How does a small protein get a grip on a surface where oily and charged side chains sit side by side? The site on this target, a helix-turn-helix transcriptional regulator, mixes leucines and valines with lysine, arginine and glutamate, spread across helices, strands and loops. Covering nonpolar surface generally helps two proteins associate, while pulling water off a polar group carries a cost unless something takes its place.

Every structure and change in binding described here is computed, and none is measured.

The target sequence is: MKDVISGCSVEVAMNLIGGRWRLLIVSYLLEKPKRFSDLRRDIPAISQRMLTMDLRALEEAGVVQRTVYPEVPVKVVYNLTADGLRLVKVVEVVKELGLWLKQKQDPANG

The starting design, a 92-residue minibinder, is: MSEEERRRKVEELIRLAKELKEAVEGRTFSERLVVNNLYRNAKILIEIPSWAKTLLDSLEAVEEYLKSDDERVRELLKRIREVLEELREAEQ

Modelled complex:
């Protein structure tokens, strides 16, 4: 007998990647390690408070690693952990959905 | 290992990661992204020797994603792992 609830698994995933920004942040970190200011430039609409909160949530979940370099000035870099790289397939599927949605909204380009 | 020897190995690692990036240009989006991520992370070793452990963890994920059916890719991953292990051991 299976005691796994499918809504429970989706809820667990959405607790991590849900919201407006988290998966987008992951997608930019797939490119390379980035500083906070880099992510602000990547996502101009995100507030500093929201970026801080989402990075912390991703770090606490073991998806993002924050590394502090003792330089002057101090350099802080975010990168995906090995577990965070597992999200690459989720990013790919979401990107495909986004492309389909764009074509549906503007069929003259597609 | 000397600083000069270490830097030579880091440059070899970066070259191997770039070759791997080229070897997967025809692969899926996800495969290309994880390899590009490995390549970009490898460059950090120039300035941060302790990054070798982080990179080795990332390599395990890359190896799982690429599940090599291509001889060239398998050889590159094997060589990358060898160089990274040497760098990590020298760090300890």
């Amino acid at each position: 007998m299976k005691d796994v609830i499918s809504g429970c698994s989706v809820e667990v995933a959405m607790n991590l990647i849900g919201g407006r920004w988290r998966l987008l942040i992951v997608s930019y970190l797939l490119e390379k390690p980035k500083r906070f200011s880099d992510l602000r430039r990547d996502i101009p609409a995100i507030s500093q408070r929201m970026l801080t909160m989402d990075l912390r949530a991703l770090e606490e979940a073991g998806v993002v690693q924050r590394t502090v370099y003792p330089e002057v000035p101090v350099k802080v870099v975010y990168n995906l952990t090995a577990d965070g790289l597992r999200l690459v397939k989720v990013v790919e599927v979401v990107k495909e959905l986004g492309l389909w949605l764009k074509q549906k909204q503007d069929p003259a380009n597609g | 290992m000397s600083e000069e020897e270490r830097r030579r190995k880091v440059e070899e690692l970066i070259r191997l990661a770039k070759e791997l990036k080229e070897a997967v240009e025809g692969r899926t989006f996800s495969e290309r992204l994880v390899v590009n991520n490995l390549y970009r992370n490898a460059k950090i070793l120039i300035e941060i020797p302790s990054w070798a452990k982080t990179l080795l963890d990332s390599l395990e994920a890359v190896e799982e994603y690429l599940k090599s059916d291509d001889e060239r890719v398998r050889e590159l991953l094997k060589r990358i792992r060898e160089v990274l292990e040497e760098l990590r051991e020298a760090e300890q």

The binder meets the target mainly through its second and third helices. Each step makes one substitution in the binder and compares the variant with the running best, the top-ranked design so far.

Q: Is the R40F variant predicted to bind the target less or more avidly than the starting design?

A: About equally avidly, so the start remains the running best. R40, on the binder's helix 2, lies against target K32, putting like charges close together. Phenylalanine keeps the contact without the charge, while nearby the binder's fit shifts a little around target T67 and A82. The apparent repulsion may cost little to begin with.

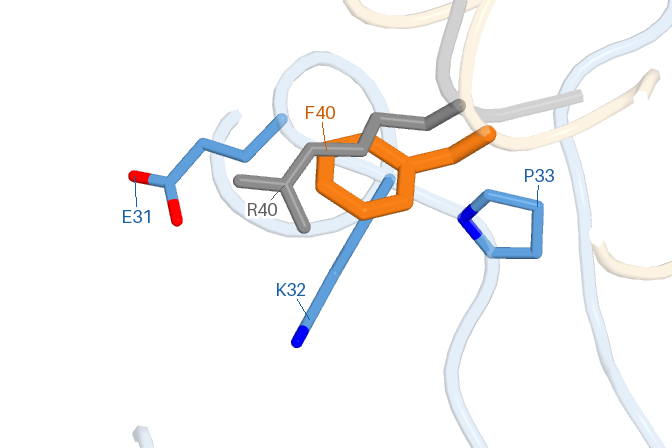
R40F beside target E31, K32 and P33, with the old side chain in gray, the new one in orange and target residues in blue. Throughout, dashed lines are the polar contacts of just the one model drawn; the discussion ignores those that don't recur across predictions.

Q: If we introduce N37E, should we expect the binder to improve?

A: No, expect a steep decline. N37 on helix 2 hydrogen-bonds to the backbone of target L29 and L30 and rests against target L85. With glutamate, no reliable binding arrangement emerges. A likely reason is that asparagine's amide can donate hydrogen bonds to backbone carbonyls, which a charged carboxylate cannot do.

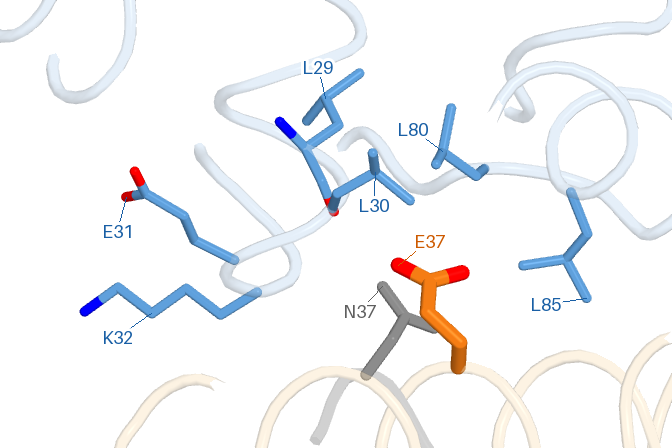
N37E with target L29, L30 and L85.

Q: How does N41I compare with the running best in predicted affinity?

A: It falls far short. N41 on helix 2 sits against P33 in a target loop, and the isoleucine variant cannot be placed on the target with any certainty. Although proline might seem a good partner for a greasy residue, isoleucine's branched shape or lack of polar groups may suit this spot poorly.

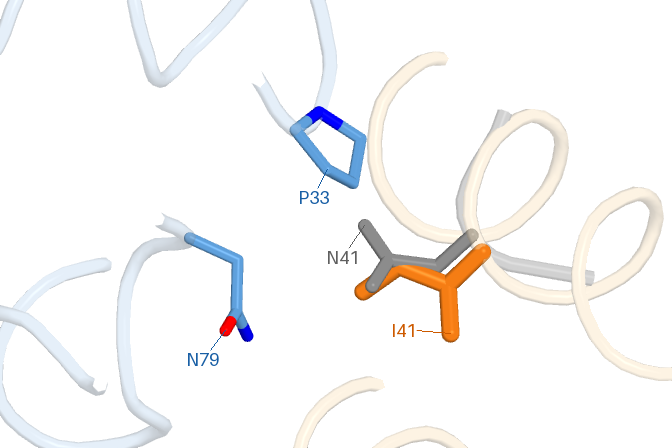
N41I, laid onto the earlier design's pose, near target P33 and N79.

Q: Does S30F make the modelled binding weaker or stronger?

A: Stronger, and it becomes the running best. S30 on helix 2 touches target V88 and hydrogen-bonds to target E92. Phenylalanine gives up that bond but spreads across V88, V91, E92 and K95 on the target helix. Covering the valines and the hydrocarbon stems of the charged residues probably more than repays the loss.

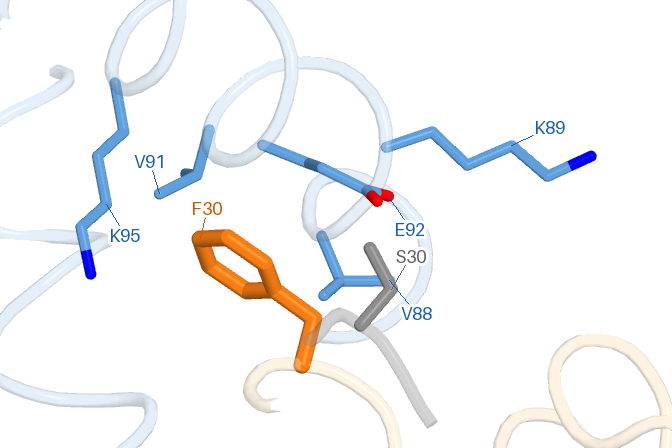
S30F against target V88, V91, E92 and K95.

Q: Should we expect an improvement from adding W51F?

A: Yes, an improvement is expected, and F51 joins F30 in the running best. W51 on helix 3 hydrogen-bonds to target T67 and leans on target N79, whereas phenylalanine keeps only the N79 contact. The smaller ring may sit more comfortably against these strands, but the contacts alone do not explain the gain.

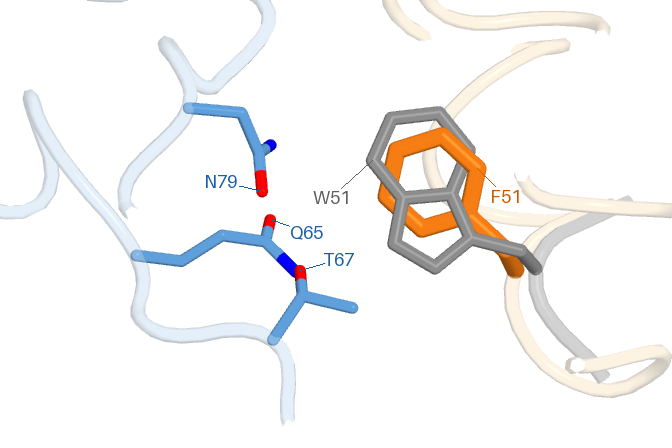
W51F with target Q65, T67 and N79.

Q: Where does A61V stand against the running best in computed affinity?

A: It matches closely, so alanine stays. A61 on helix 3 nestles against target L85 and R86, and valine also reaches target A82. Meanwhile binder L33 loses touch with target E31. There seems to be room for a slightly larger side chain, with little reward for filling it.

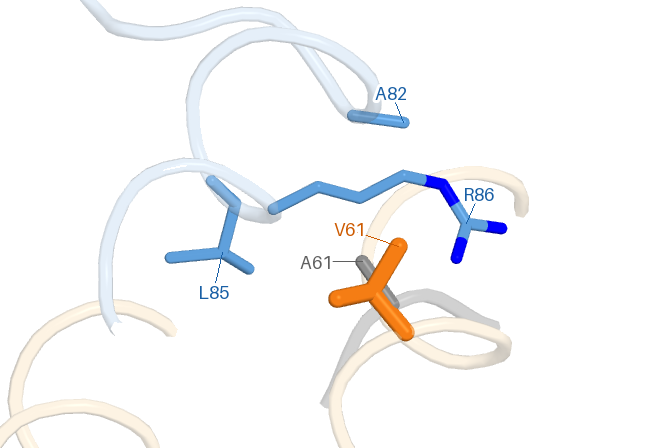
A61V beside target A82, L85 and R86.

Q: Is E64R predicted to bind less or more avidly than the running best?

A: Much less avidly. E64 on helix 3 forms a salt bridge with target R86, and reversing its charge leaves no convincing model of the complex. The simplest reading is that an attraction has become a repulsion between arginines.

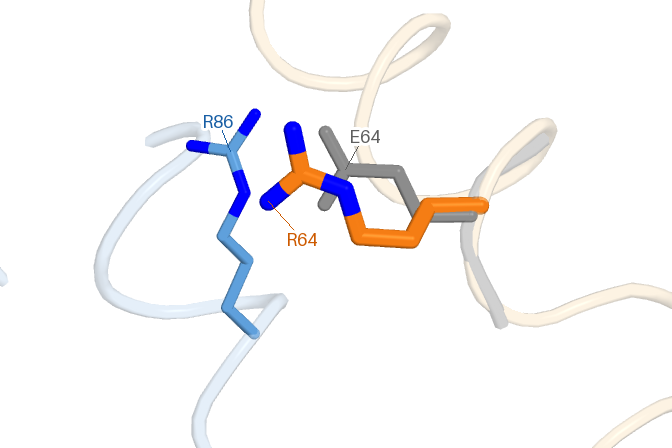
E64R, laid onto the earlier design's pose, with target R86.

Q: If we try N41D, should the binder improve?

A: No, expect a large decline. Aspartate is nearly the same shape as the asparagine that touches target P33, yet the variant finds no dependable fit. Since isoleucine also fares badly, this position appears to need a side chain that is compact, polar and uncharged.

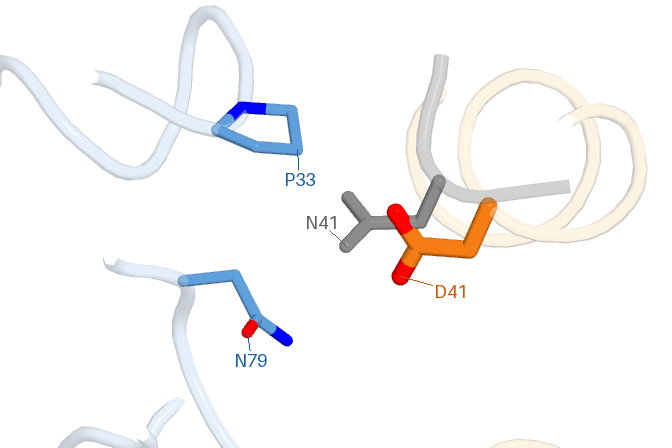
N41D near target P33 and N79.

Q: How does the predicted affinity of A61R compare with that of the running best?

A: It is far lower. Alanine's methyl group fits against target L85 and R86, but with arginine the binder's placement becomes uncertain. A spot that tolerates valine probably cannot house such a long side chain, especially one bringing positive charge toward target R86.

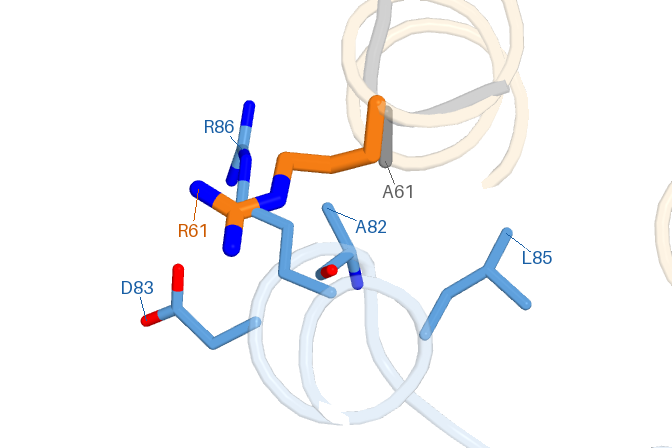
A61R, laid onto the earlier design's pose, among target A82, D83, L85 and R86.

Q: Would F30Y be expected to loosen or tighten binding?

A: Loosen it. Tyrosine covers target V88, V91, E92 and K95 just as phenylalanine does, although binder F51 loses its contact with target N79. The local contacts offer no explanation. One possibility is that the added hydroxyl is costly to shield from water.

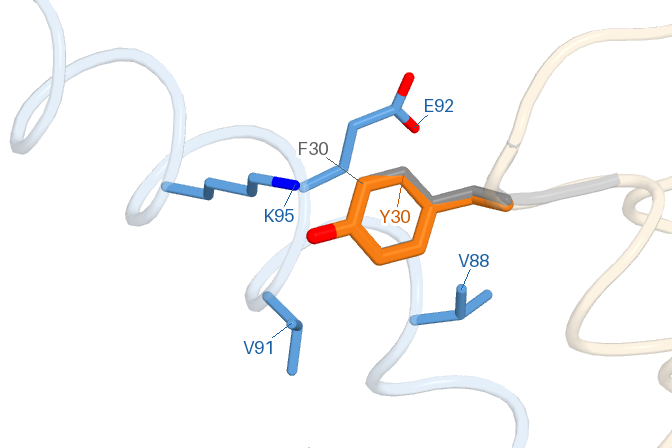
F30Y against target V88, V91, E92 and K95.

Q: Can we expect L33D to improve the binder?

A: No, a sharp decline is predicted. L33 on helix 2 lies against target L30 and E31, and the aspartate variant has no well-defined bound position. It probably pays twice, losing nonpolar contact with the target's leucine and setting a negative charge beside its glutamate.

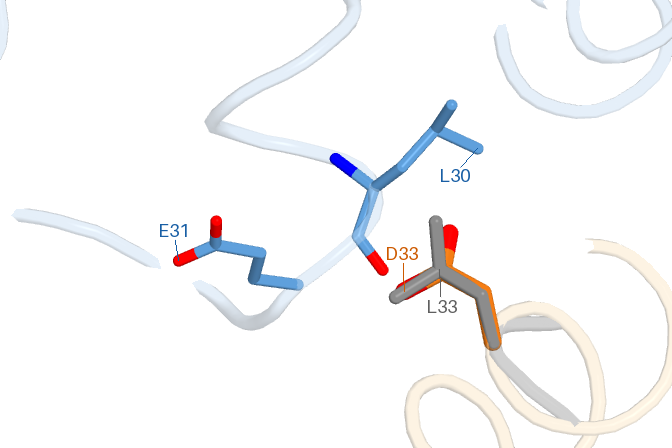
L33D, laid onto the earlier design's pose, beside target L30 and E31.

Q: How does Y65I fare against the running best in modelled affinity?

A: It falls a long way short. Y65 on helix 3 lies across target V88 and K89 and hydrogen-bonds to target E92. Isoleucine yields no trustworthy complex, presumably because it has neither the ring's reach nor its hydroxyl.

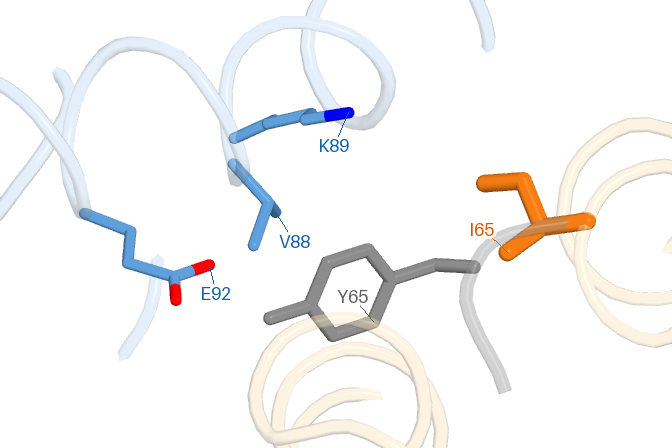
Y65I with target V88, K89 and E92.

Q: Does I48A bind less or more avidly in the prediction?

A: Far less avidly. I48, in the loop between binder helices 2 and 3, touches target Y69, while alanine makes no lasting contact. Binder N41 gains a hydrogen bond to target N79, but binder N36 and N37 lose theirs to the backbone of target E31 and L29, respectively. This suggests that I48 helps seat helix 2 as a whole.

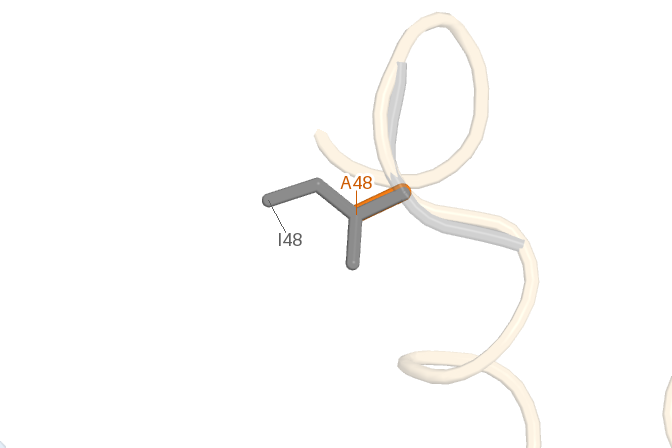
I48A, with the old binder laid onto the new pose and no target residue close enough to be drawn.

Q: If we introduce F51K, is an improvement likely?

A: No, expect a severe decline. F51 rests on target N79, and with lysine in its place there is no clear docking arrangement. Both tryptophan and phenylalanine support a complex, so these target strands may prefer a flat ring to a flexible, charged chain.

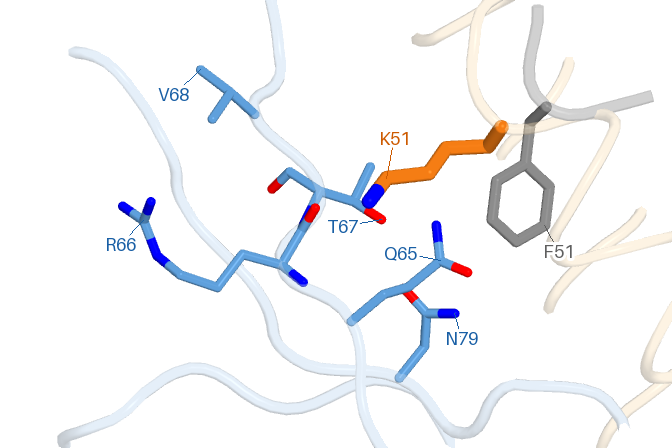
F51K, laid onto the earlier design's pose, near target Q65, T67 and N79.

Q: How does S58F compare with the running best in predicted affinity?

A: It falls short. S58 on helix 3 only grazes target L80, T81, A82 and L85. Phenylalanine presses against the first three, and binder R40 picks up target P33. However, binder N37, N41 and E47 lose their packing against target L30, P33 and Y69, respectively. The ring may fill its own space at the price of displacing helix 2.

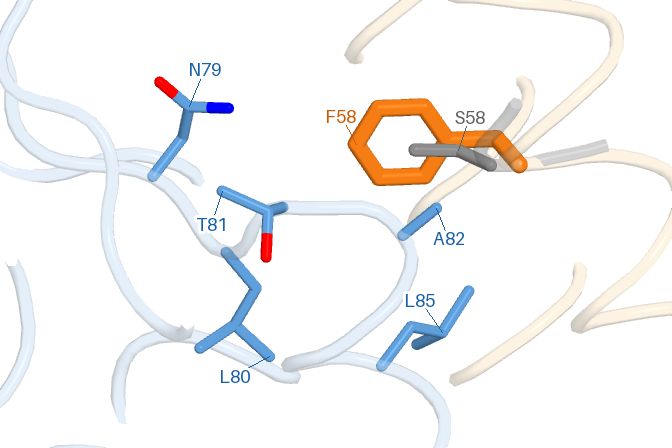
S58F beside target L80, T81, A82 and L85.

Q: Is computed binding weaker or stronger with D57P?

A: Weaker. D57 on helix 3 just brushes target A82, and proline is similarly remote from target A82 and R86, so the contacts say little. The cost may lie within the binder, since proline lacks the backbone hydrogen that a helix uses for its own bonding.

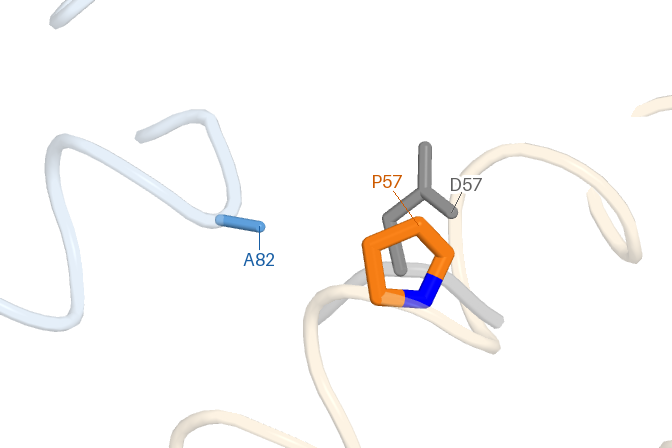
D57P near target A82.

Q: Should we expect the binder to benefit from V34L?

A: No, expect a large drop. V34 on helix 2 fits against target L85 and V88, and the leucine variant settles into no reliable position. Both side chains are nonpolar, so the likely problem is shape: leucine reaches farther into what seems to be a snug space.

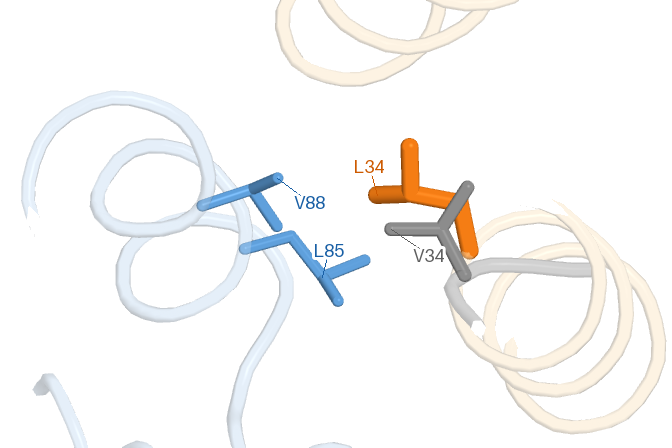
V34L against target L85 and V88.

Q: Where does S58Q rank against the running best in predicted affinity?

A: It comes out ahead and is carried forward. Where serine only skims the surface, glutamine hydrogen-bonds to the backbone of target L80 and lies against target L85, though binder V34 loses its own contact with that leucine. A slender, flexible amide seems able to span the gap without the disturbance that phenylalanine causes.

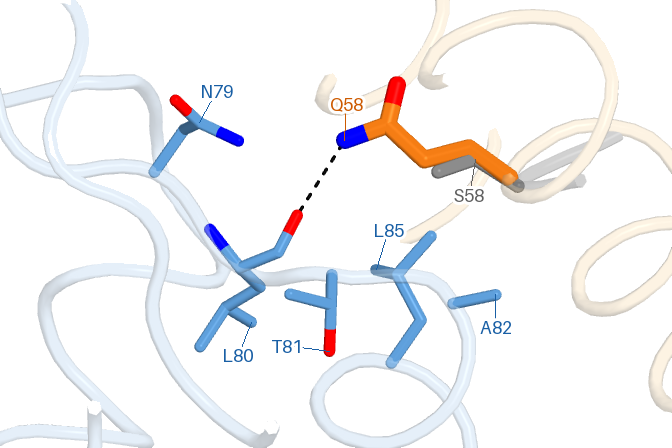
S58Q with target L80, T81, A82 and L85.

Q: With F51 and Q58 in place, is F30S predicted to bind less or more avidly?

A: Much less avidly, so phenylalanine stays. Serine regains its hydrogen bond to target E92 and still touches target V88, but gives up target V91 and K95. Among other shifts, binder F29 moves against target E92 while binder Y65 loses its hydrogen bond to it. The ring's broad coverage apparently still matters alongside the other substitutions.

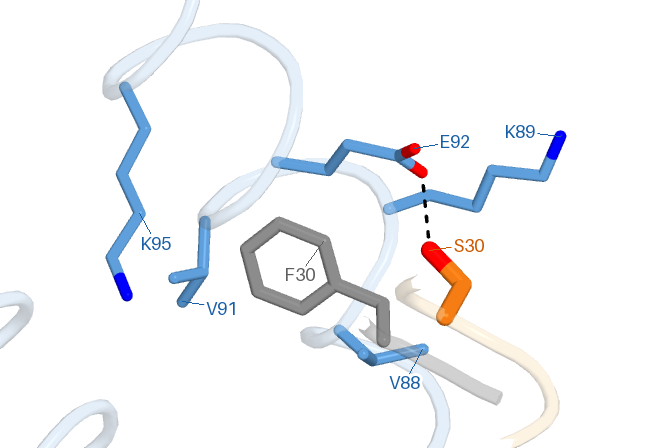
F30S beside target V88, V91, E92 and K95.

The best design in the series combines S30F, W51F and S58Q. It ranks far above the start in predicted binding, and its interface is modelled with confidence.

Its sequence is: MSEEERRRKVEELIRLAKELKEAVEGRTFFERLVVNNLYRNAKILIEIPSFAKTLLDQLEAVEEYLKSDDERVRELLKRIREVLEELREAEQ

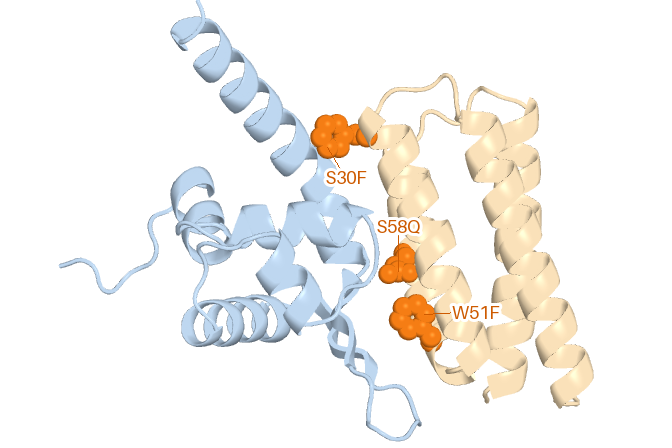
The whole final complex, with the target in pale blue, the binder in pale orange and the side chains that differ from the start as orange spheres.

So what does this target want from a binder? Along the target helix running from A82 to K95, the predictions favor nonpolar side chains of carefully matched size. On the binder, that means phenylalanine at 30, valine at 34 and a small residue, alanine or valine, at 61. Tyrosine at 65 adds a ring and a hydrogen bond, and glutamate at 64 pairs with target R86.

Where the target offers backbone or loop surface, the predictions often favor neutral amides. Binder N36, N37 and Q58 all hydrogen-bond to the target's backbone, although N36 is never varied here, and binder N41 sits against target P33. Nonpolar contacts complete the fit, with binder L33 on target L30, binder I48 on target Y69 and binder F51 on target N79.

The predictions argue against acids at binder positions 33, 37 and 41, and against positive charges at 51, 61 and 64. They also disfavor serine or tyrosine at 30, leucine at 34, isoleucine at 41 or 65, alanine at 48, proline at 57 and a bulky ring at 58. A larger side chain appears to help only when it reaches new target surface while leaving the rest of the binder well seated.